# Mutating a nanobody against the sulfur carrier protein ThiS

The binding site on ThiS, a small sulfur carrier protein from Bacteroidota, poses a problem of mixed chemistry. Exposed isoleucine, leucine and methionine side chains lie close to both basic and acidic groups. A binder has to cover the nonpolar surface without stripping water from charges that it cannot pair.

Target sequence: MEILLNNKPDKIEGFKKLTVKELLNLKKYTYKMLIVRVNDKTVKSDDYEKTYIKEGDNVAVIHLMTGG

Starting nanobody: QVQLVESGGGSVQAGGSLRLSCAASGSTSKILARGWFRQAPGKEREGVAALLLDIDEAYYANSVKGRFTVSLDNAKNTVYLQMNSLKPEDTALYYCAAFIDRTSRGGSQDFDLYWGQGTQVTVSA

This is the structural model for those sequences.
Amino acid sequence: MEILLNNKPDKIEGFKKLTVKELLNLKKYTYKMLIVRVNDKTVKSDDYEKTYIKEGDNVAVIHLMTGG
Amino acid sequence: QVQLVESGGGSVQAGGSLRLSCAASGSTSKILARGWFRQAPGKEREGVAALLLDIDEAYYANSVKGRFTVSLDNAKNTVYLQMNSLKPEDTALYYCAAFIDRTSRGGSQDFDLYWGQGTQVTVSA
């Protein structure tokens, strides 16, 4: 499937959909202080395992530790 | 567009407490998150705590969990960092930051980061 990830097209092989938690693990975004947005909605950390990402979704993962 | 002013820094003995304040002014309606960062001499700036405003969720660095608490006073547009059980390793210049949602309608997600000037915290053994 293909999504927009941090404003860039990203092909995710072997999935029709996946959870936010699965995406974070797949991309190795394992840092604690993250803002995760799916289609302009912020996802709570407690909801990572039950929030799904599908074809064409607009996803942002922002690490609050990065300056810039 | 957004100006941030920290206060509350100072010197304290290990085991003591300090409360930092960060007042925001200007175009504050698009602030997604308010955070606290610190930089010790010779080290990189690191995140300490952050508050996601739209979901009211707080994040903490592992090194400060259980000792520091971030909170917000909406009426004063002021975020606080309550620092308890302070250690010499907490000595640093502390900055508040605001993460601004600049995402355009129907378009690219974009965020800006604004910084305060910093307030010094010194913890003596």

All structures and outcomes here are model predictions, plausible but not verified by experiment. Residues are numbered sequentially along each chain, without an antibody numbering scheme. Each round mutates the working design, the best nanobody so far, and is compared with it. The starting nanobody has no reliably predicted binding position.

## Round 1: Q109R

Q109R is predicted to leave binding about the same. It puts a positive charge in CDR3 in place of a neutral amide, but the model cannot place either version on ThiS with confidence. The starting sequence remains the working design.

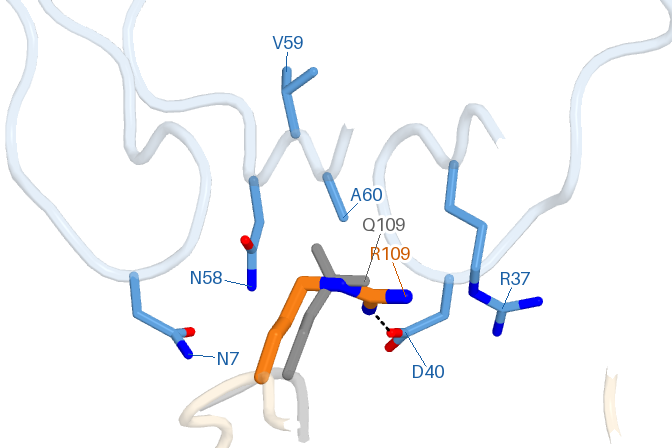
Q109R near the target's Asn7, Asp40 and Asn58, with the old side chain in gray, the new one in orange and target residues in blue. These views use one predicted model apiece and draw its polar contacts as dashes; the discussion ignores those that don't recur across predictions.

## Round 2: A33R + S108L

This pair is computed to be unfavorable and is dropped. It enlarges small side chains in CDR1 and CDR3, adding charge to the first and a nonpolar group to the second. With no dependable complex before or after, contacts cannot explain the result.

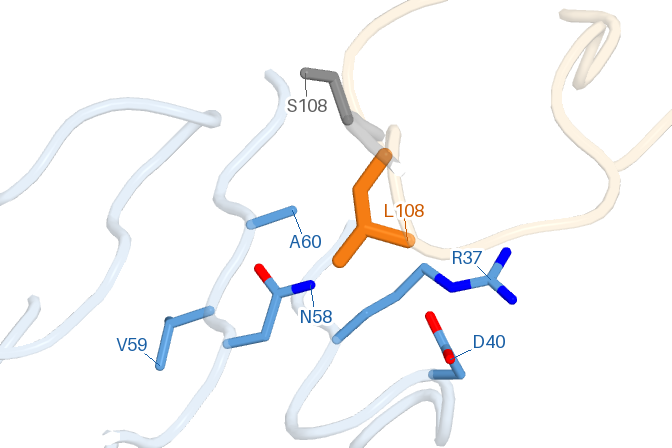
S108L near the target's Arg37, Asp40 and Asn58, with the old binder laid onto the new pose.

## Round 3: Q109R + L113R

Predicted binding is essentially unchanged by these CDR3 arginines. The nanobody's position stays uncertain, so extra positive charge on this loop does not by itself define an interface. Neither mutation is kept.

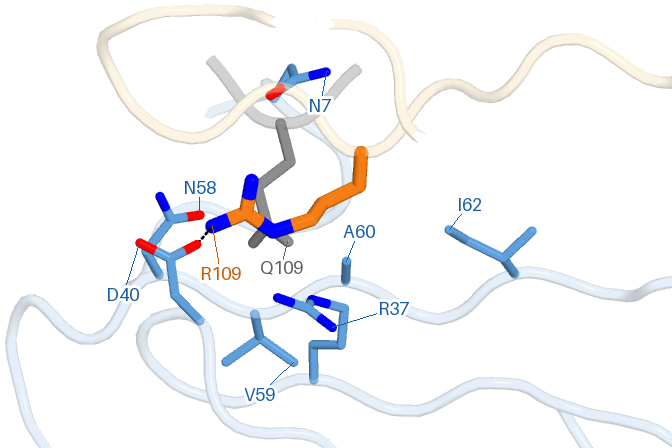
Q109R with the target's Asn7, Arg37, Asp40 and Ile62.

## Round 4: I55V + S108E + F111Y

The triple mutant is predicted to bind better and becomes the working design. A credible complex now appears. In CDR2, Val55 rests against the target's Thr42 and Lys44, while in CDR3, Glu108 touches the target's Asn7. The nanobody's Tyr111 lies against the target's Ile62 and hydrogen bonds to its Arg37.

Tyrosine plausibly suits this border between nonpolar and charged surface, since it offers both a ring and a hydroxyl. The gain, however, belongs to the set as a whole.

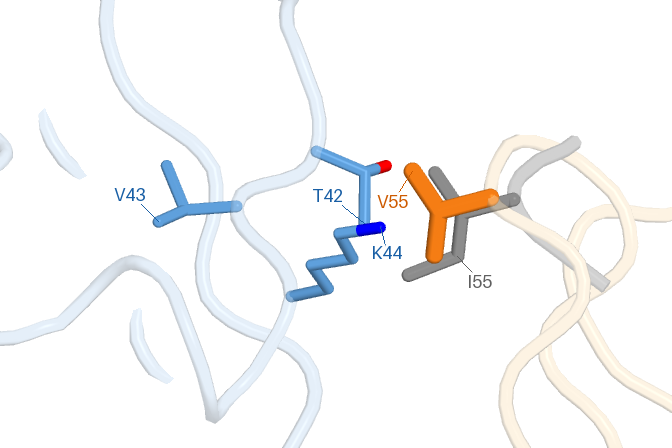
I55V beside the target's Thr42, Val43 and Lys44.

## Round 5: V55E + D101W + E108L

Together these mutations are computed to be unfavorable, and they are discarded. In the working design, CDR3's Asp101 forms a salt bridge with the target's Arg37, which tryptophan cannot do. The residues touching the target's Thr42, Lys44 and Asn7 change too. The variant has no reliable placement, so the cause cannot be narrowed down.

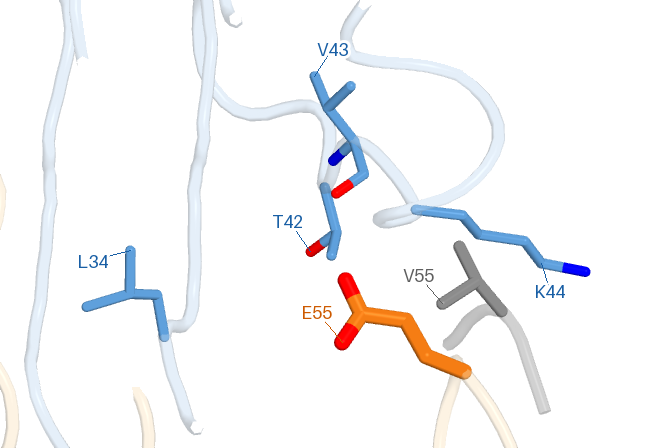
V55E with the target's Leu34, Thr42 and Lys44.

## Round 6: V55H + D101Y

The model predicts worse binding for this pair, so the working design stands. Rings replace both the valine against the target's Thr42 and Lys44 and the aspartate paired with its Arg37. The complex again becomes uncertain. Added bulk at either position could be responsible.

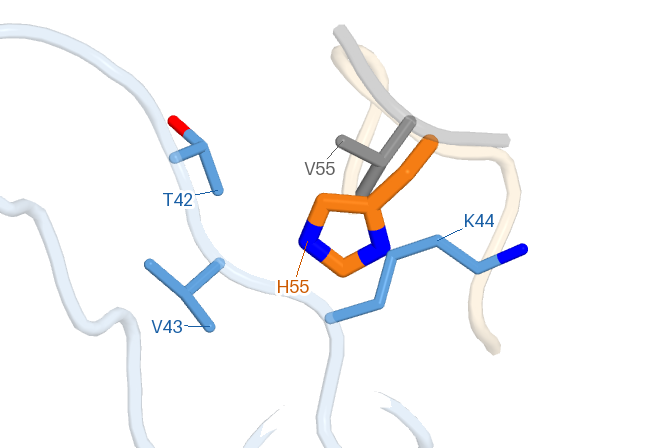
V55H next to the target's Thr42, Val43 and Lys44.

## Round 7: L32W + V55M

This variant is predicted to bind worse and is set aside. Beforehand, Leu32 in CDR1 leans on the target's Arg37, and the nanobody's Val55 on its Thr42 and Lys44. Afterward, no binding position is well supported. Both replacements are nonpolar but larger, which suggests a problem of fit.

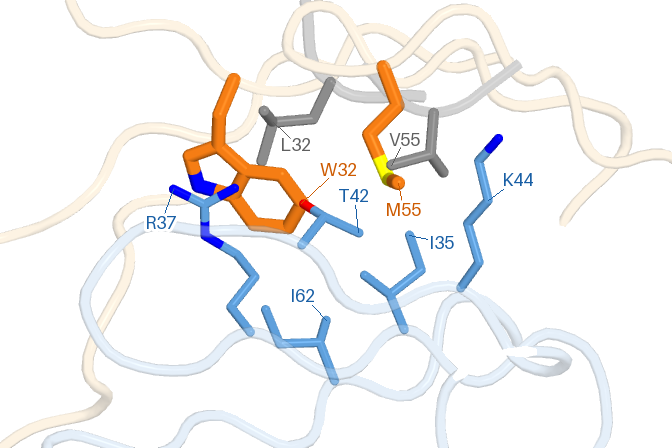
L32W + V55M with the target's Ile35, Arg37, Thr42 and Lys44.

## Round 8: D54E + Q109R

The combination is computed to be favorable, and both mutations are carried forward. Glu54 in CDR2 preserves the aspartate's salt bridge to the target's Arg37 and its hydrogen bond to Thr42. The nanobody's Arg109 keeps the glutamine's backbone hydrogen bond to the target's Asn7, and trades a hydrogen bond to Asn58 and contact with Ala60 for a salt bridge to Asp40.

That new charge pair is a likely contributor, although the longer Glu54 may also help. Q109R makes no difference in rounds 1 and 3, so any benefit seems to depend on the rest of the interface.

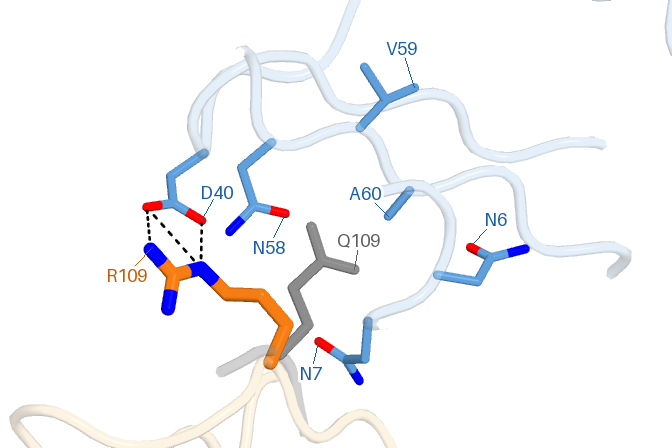
Q109R among the target's Asn7, Asp40, Asn58 and Ala60.

## Round 9: A50L + L113F

The predicted effect is roughly neutral, and the pair is not adopted. CDR2's Ala50 only grazes the target's Met33 and Leu64, and CDR3's Leu113 has no consistent partner. Both replacements reach the target's Leu64, but the nanobody's Phe99 loses contact with it. The new side chains may simply compete for surface that is already covered.

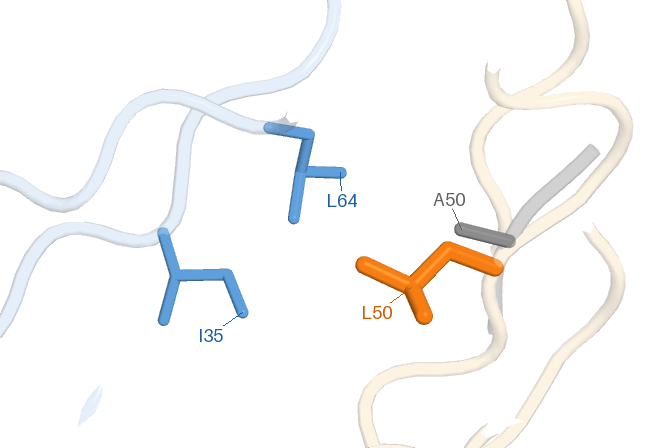
A50L near the target's Ile35 and Leu64.

## Round 10: F99W + D112N

These CDR3 mutations are predicted to improve binding and join the working design. Phe99 covers the target's Ile35, Ile62 and Leu64, whereas Trp99 covers Ile35 and Leu64. The nanobody's Tyr111 gains contact with the target's Ala60, and its Asn62 loses a hydrogen bond to the target's Lys32.

The broader indole ring may fit the nonpolar patch better. D112N removes a charge at a position with no lasting target contact before or after, but an indirect contribution remains possible.

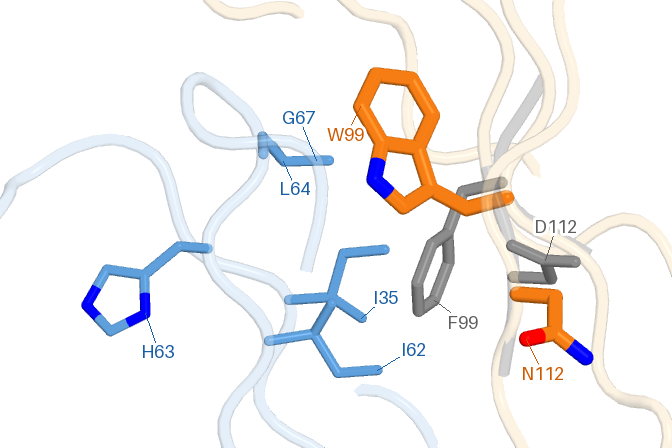
F99W + D112N with the target's Ile35, Ile62, Leu64 and Gly67.

## Round 11: D101V

On its own, D101V is computed to be favorable, and it is kept. By now the nanobody's Asp101 only brushes the target's Arg37, and Val101 makes no persistent contact. Elsewhere, the nanobody's Leu32 gains the target's Ile35. There are apparent costs too: Tyr111 loses its hydrogen bond to the target's Arg37, Arg109 packs less closely, and CDR1's Lys30 approaches the like-charged Arg37.

These contacts do not clearly explain the gain. A compact, branched residue may help shape the loop, while the aspartate appears dispensable with Glu54 already paired to the target's arginine.

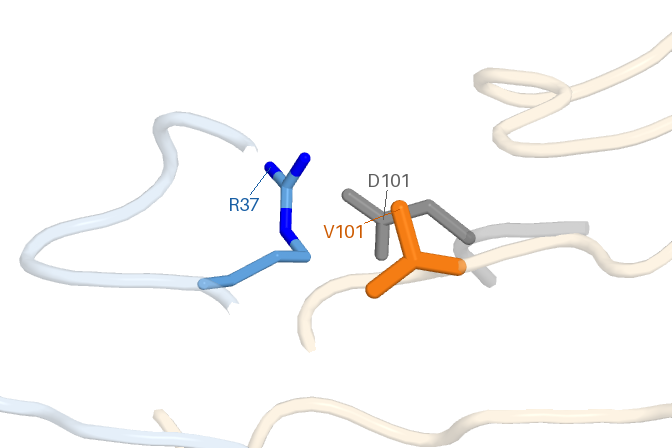
D101V beside the target's Arg37.

## Round 12: L32V + V55I

Worse binding is predicted for this pair, which is not retained. The nanobody's Leu32 sits against the target's Ile35 and Arg37, but the shorter valine hardly reaches them. Ile55 keeps the valine's contacts with the target's Thr42 and Lys44. The nanobody's Tyr111 regains its hydrogen bond, while Ala50 and Glu57 lose packing against the target's Leu64 and Ser45, respectively. Lost reach at position 32 is a reasonable explanation, though it is not tested alone.

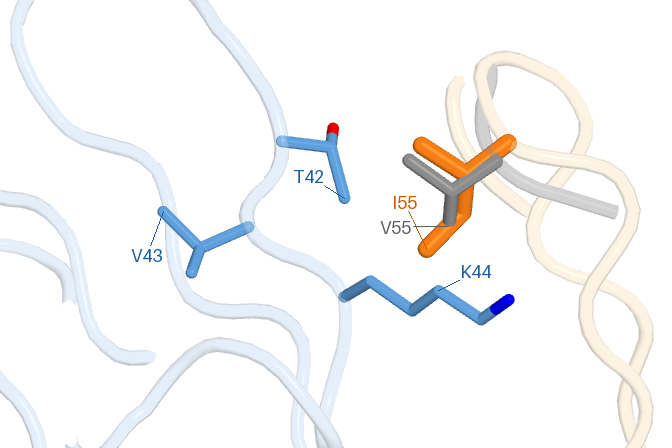
V55I against the target's Thr42, Val43 and Lys44.

## Round 13: T28G

T28G is computed to be about neutral, and the working design keeps threonine. Neither residue at this CDR1 position engages ThiS consistently, so removing the side chain appears to cost the interface little.

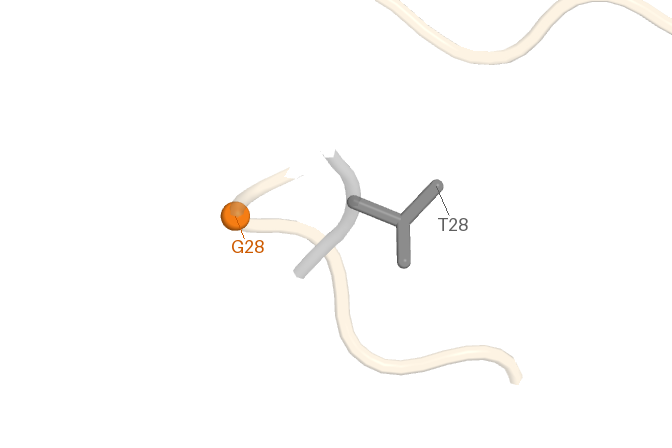
T28G, with no target residue close enough to be drawn.

## Round 14: V55H + E57D + R109L

This set is predicted to bind far worse and is rejected. The nanobody's Leu109 touches the target's Ile62 but gives up both the Asp40 salt bridge and the hydrogen bond to Asn7. In CDR2, Asp57 still hydrogen bonds to the target's Ser45, yet lacks glutamate's packing against Lys44 and Ser45. His55 keeps the valine's partners.

The nanobody's Ala50, Leu52 and Tyr59 also lose the target's Leu64, although Tyr59 picks up its Lys32. Both the charged and nonpolar parts of the interface therefore seem to suffer.

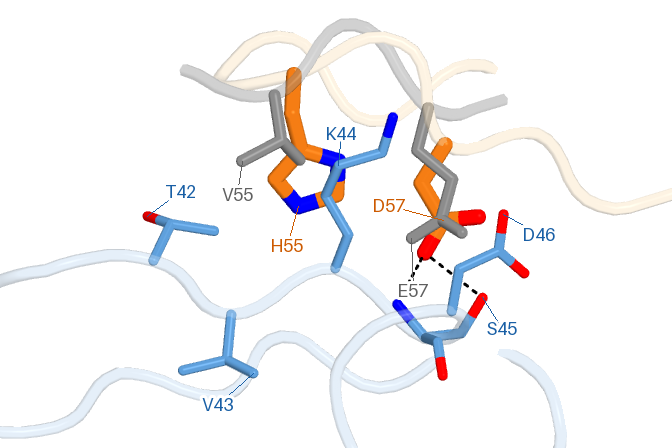
E57D + V55H along the target's Thr42, Lys44, Ser45 and Asp46.

## Round 15: L32P + E54L + R109Y

The computed effect is strongly unfavorable, and none of these mutations is kept. The model can no longer place the nanobody reliably. The replacements remove the charges that pair Glu54 with the target's Arg37 and Arg109 with its Asp40. Proline also constrains the CDR1 backbone where leucine had covered the target's Ile35 and Arg37. Any of these changes could be costly.

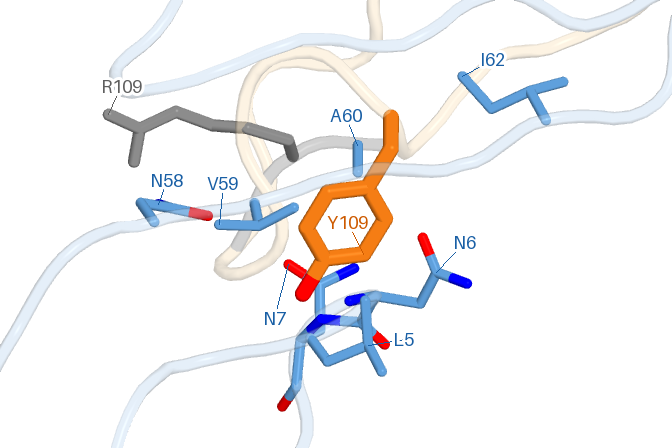
R109Y near the target's Asn7, Asn58 and Ile62, with the variant laid onto the earlier design's pose.

## Round 16: R34M + L113R

With these mutations the nanobody is predicted to bind better, and the variant becomes the working design. Arg113 reaches the backbone of the target's Thr66 and forms a hydrogen bond, where leucine had no regular contact. Arginine's long side chain and donor groups suit an exposed stretch of backbone.

CDR1 position 34 makes no stable target contact as either arginine or methionine, but it could influence the neighboring loops. The two effects cannot be separated.

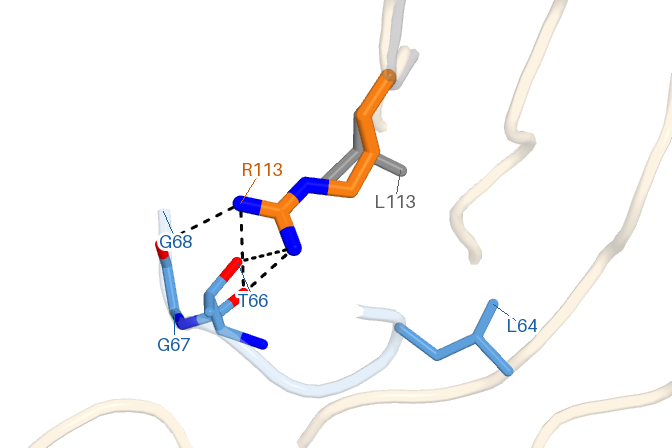
L113R beside the target's Leu64, Thr66, Gly67 and Gly68.

## Round 17: E54Y + R109H

Binding is predicted to be much worse, so the working design is unchanged. The nanobody's Tyr54 loses glutamate's salt bridge to the target's Arg37 and its hydrogen bonds to Thr42. His109 keeps the backbone bond to the target's Asn7 and hydrogen bonds to Asp40 and Asn58, but forms no salt bridge.

The nanobody's Leu52 also leaves the target's Leu64. New contacts from its Ala33, Tyr59 and Arg113 apparently cannot compensate for the lost charge pairs and packing.

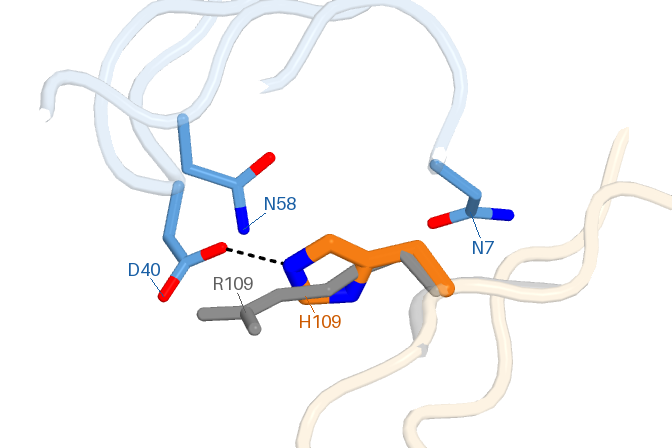
R109H with the target's Asn7, Asp40 and Asn58.

## Round 18: E57W + Y59I + R109F

These mutations are computed to be highly unfavorable and are dropped. The nanobody's Phe109 lies against the target's Asn39, Asp40 and Asn58, but has no charge to pair with the aspartate. In CDR2, Trp57 touches the target's Lys44 and Asp46 and still hydrogen bonds to Ser45, though no longer to its backbone. Ile59 keeps the target's Met33 but loses Leu64.

Packing by the nanobody's Leu32, Leu52 and Val55 also recedes, despite new contacts from Ala33 and Phe37. Large rings seem poor substitutes for charged side chains on these polar edges.

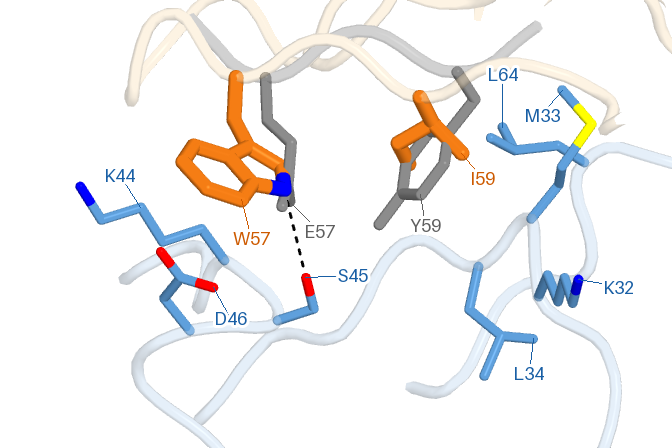
Y59I + E57W with the target's Met33, Lys44, Ser45, Asp46 and Leu64.

## Round 19: L52K

L52K alone is predicted to bind worse, and leucine stays. In CDR2, Leu52 spans the target's Ile35 and Leu64. Lysine keeps Ile35 and hydrogen bonds to the backbone of the target's Leu34, but loses Leu64.

The nanobody's Tyr59 moves from the target's Leu64 to Met65, Trp99 loses Ile35, and Glu54 loses its bond to the Thr42 backbone, while Ala33 gains Leu64. A charge in this nonpolar cluster probably costs more in desolvation and disturbed packing than the new hydrogen bond returns.

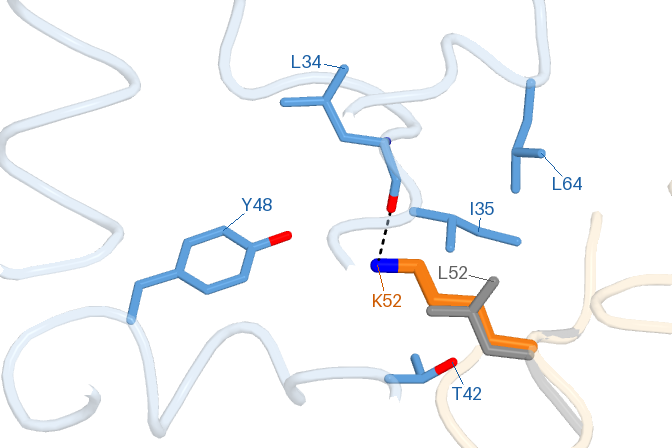
L52K among the target's Leu34, Ile35, Thr42 and Leu64.

## The final design

The best design overall is the one from round 16. It carries R34M + D54E + I55V + F99W + D101V + S108E + Q109R + F111Y + D112N + L113R. It is predicted to bind far better than the starting nanobody, with a confidently modelled interface.

Final sequence: QVQLVESGGGSVQAGGSLRLSCAASGSTSKILAMGWFRQAPGKEREGVAALLLEVDEAYYANSVKGRFTVSLDNAKNTVYLQMNSLKPEDTALYYCAAWIVRTSRGGERDYNRYWGQGTQVTVSA

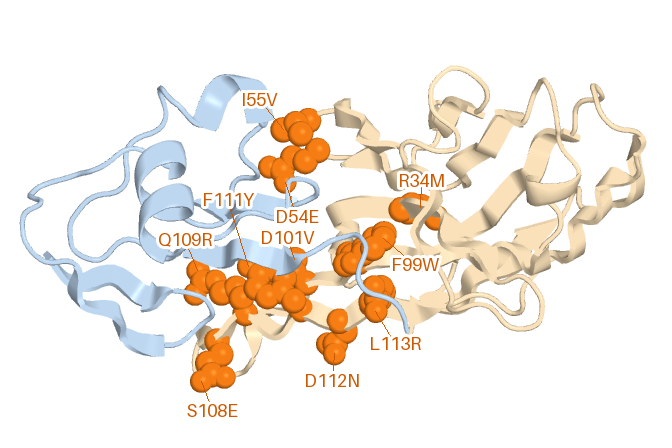
The whole final complex, with ThiS in pale blue, the nanobody in pale orange and side chains that differ from the start as orange spheres.

## What ThiS wants from a binder

The predictions favor nonpolar cover over the target's Met33, Ile35, Ile62, Leu64 and Met65. The nanobody supplies it with aliphatic Leu32 and Leu52, and aromatic Phe37 in the framework, Tyr59, Trp99 and Tyr111.

Around that patch, they favor complementary charges: an acid at nanobody position 54 for the target's Arg37 and Thr42, and arginine at 109 for its Asp40. Every variant that replaces Arg109 is predicted to bind far worse, although each carries other mutations too. At the edges, the nanobody's compact Val55 meets the target's Thr42 and Lys44, Glu57 hydrogen bonds to Ser45, Glu108 touches Asn7, and Arg113 reaches the Thr66 backbone. Valine is preferred to aspartate at nanobody position 101, despite making no steady contact.

The predictions argue against a charge at nanobody position 52 and against exchanging the salt-bridging residues for uncharged ones. More tentatively, they discourage enlarging position 55 or moving away from leucine at 32. Adding nanobody bulk around the target's already covered Leu64 brings no computed gain.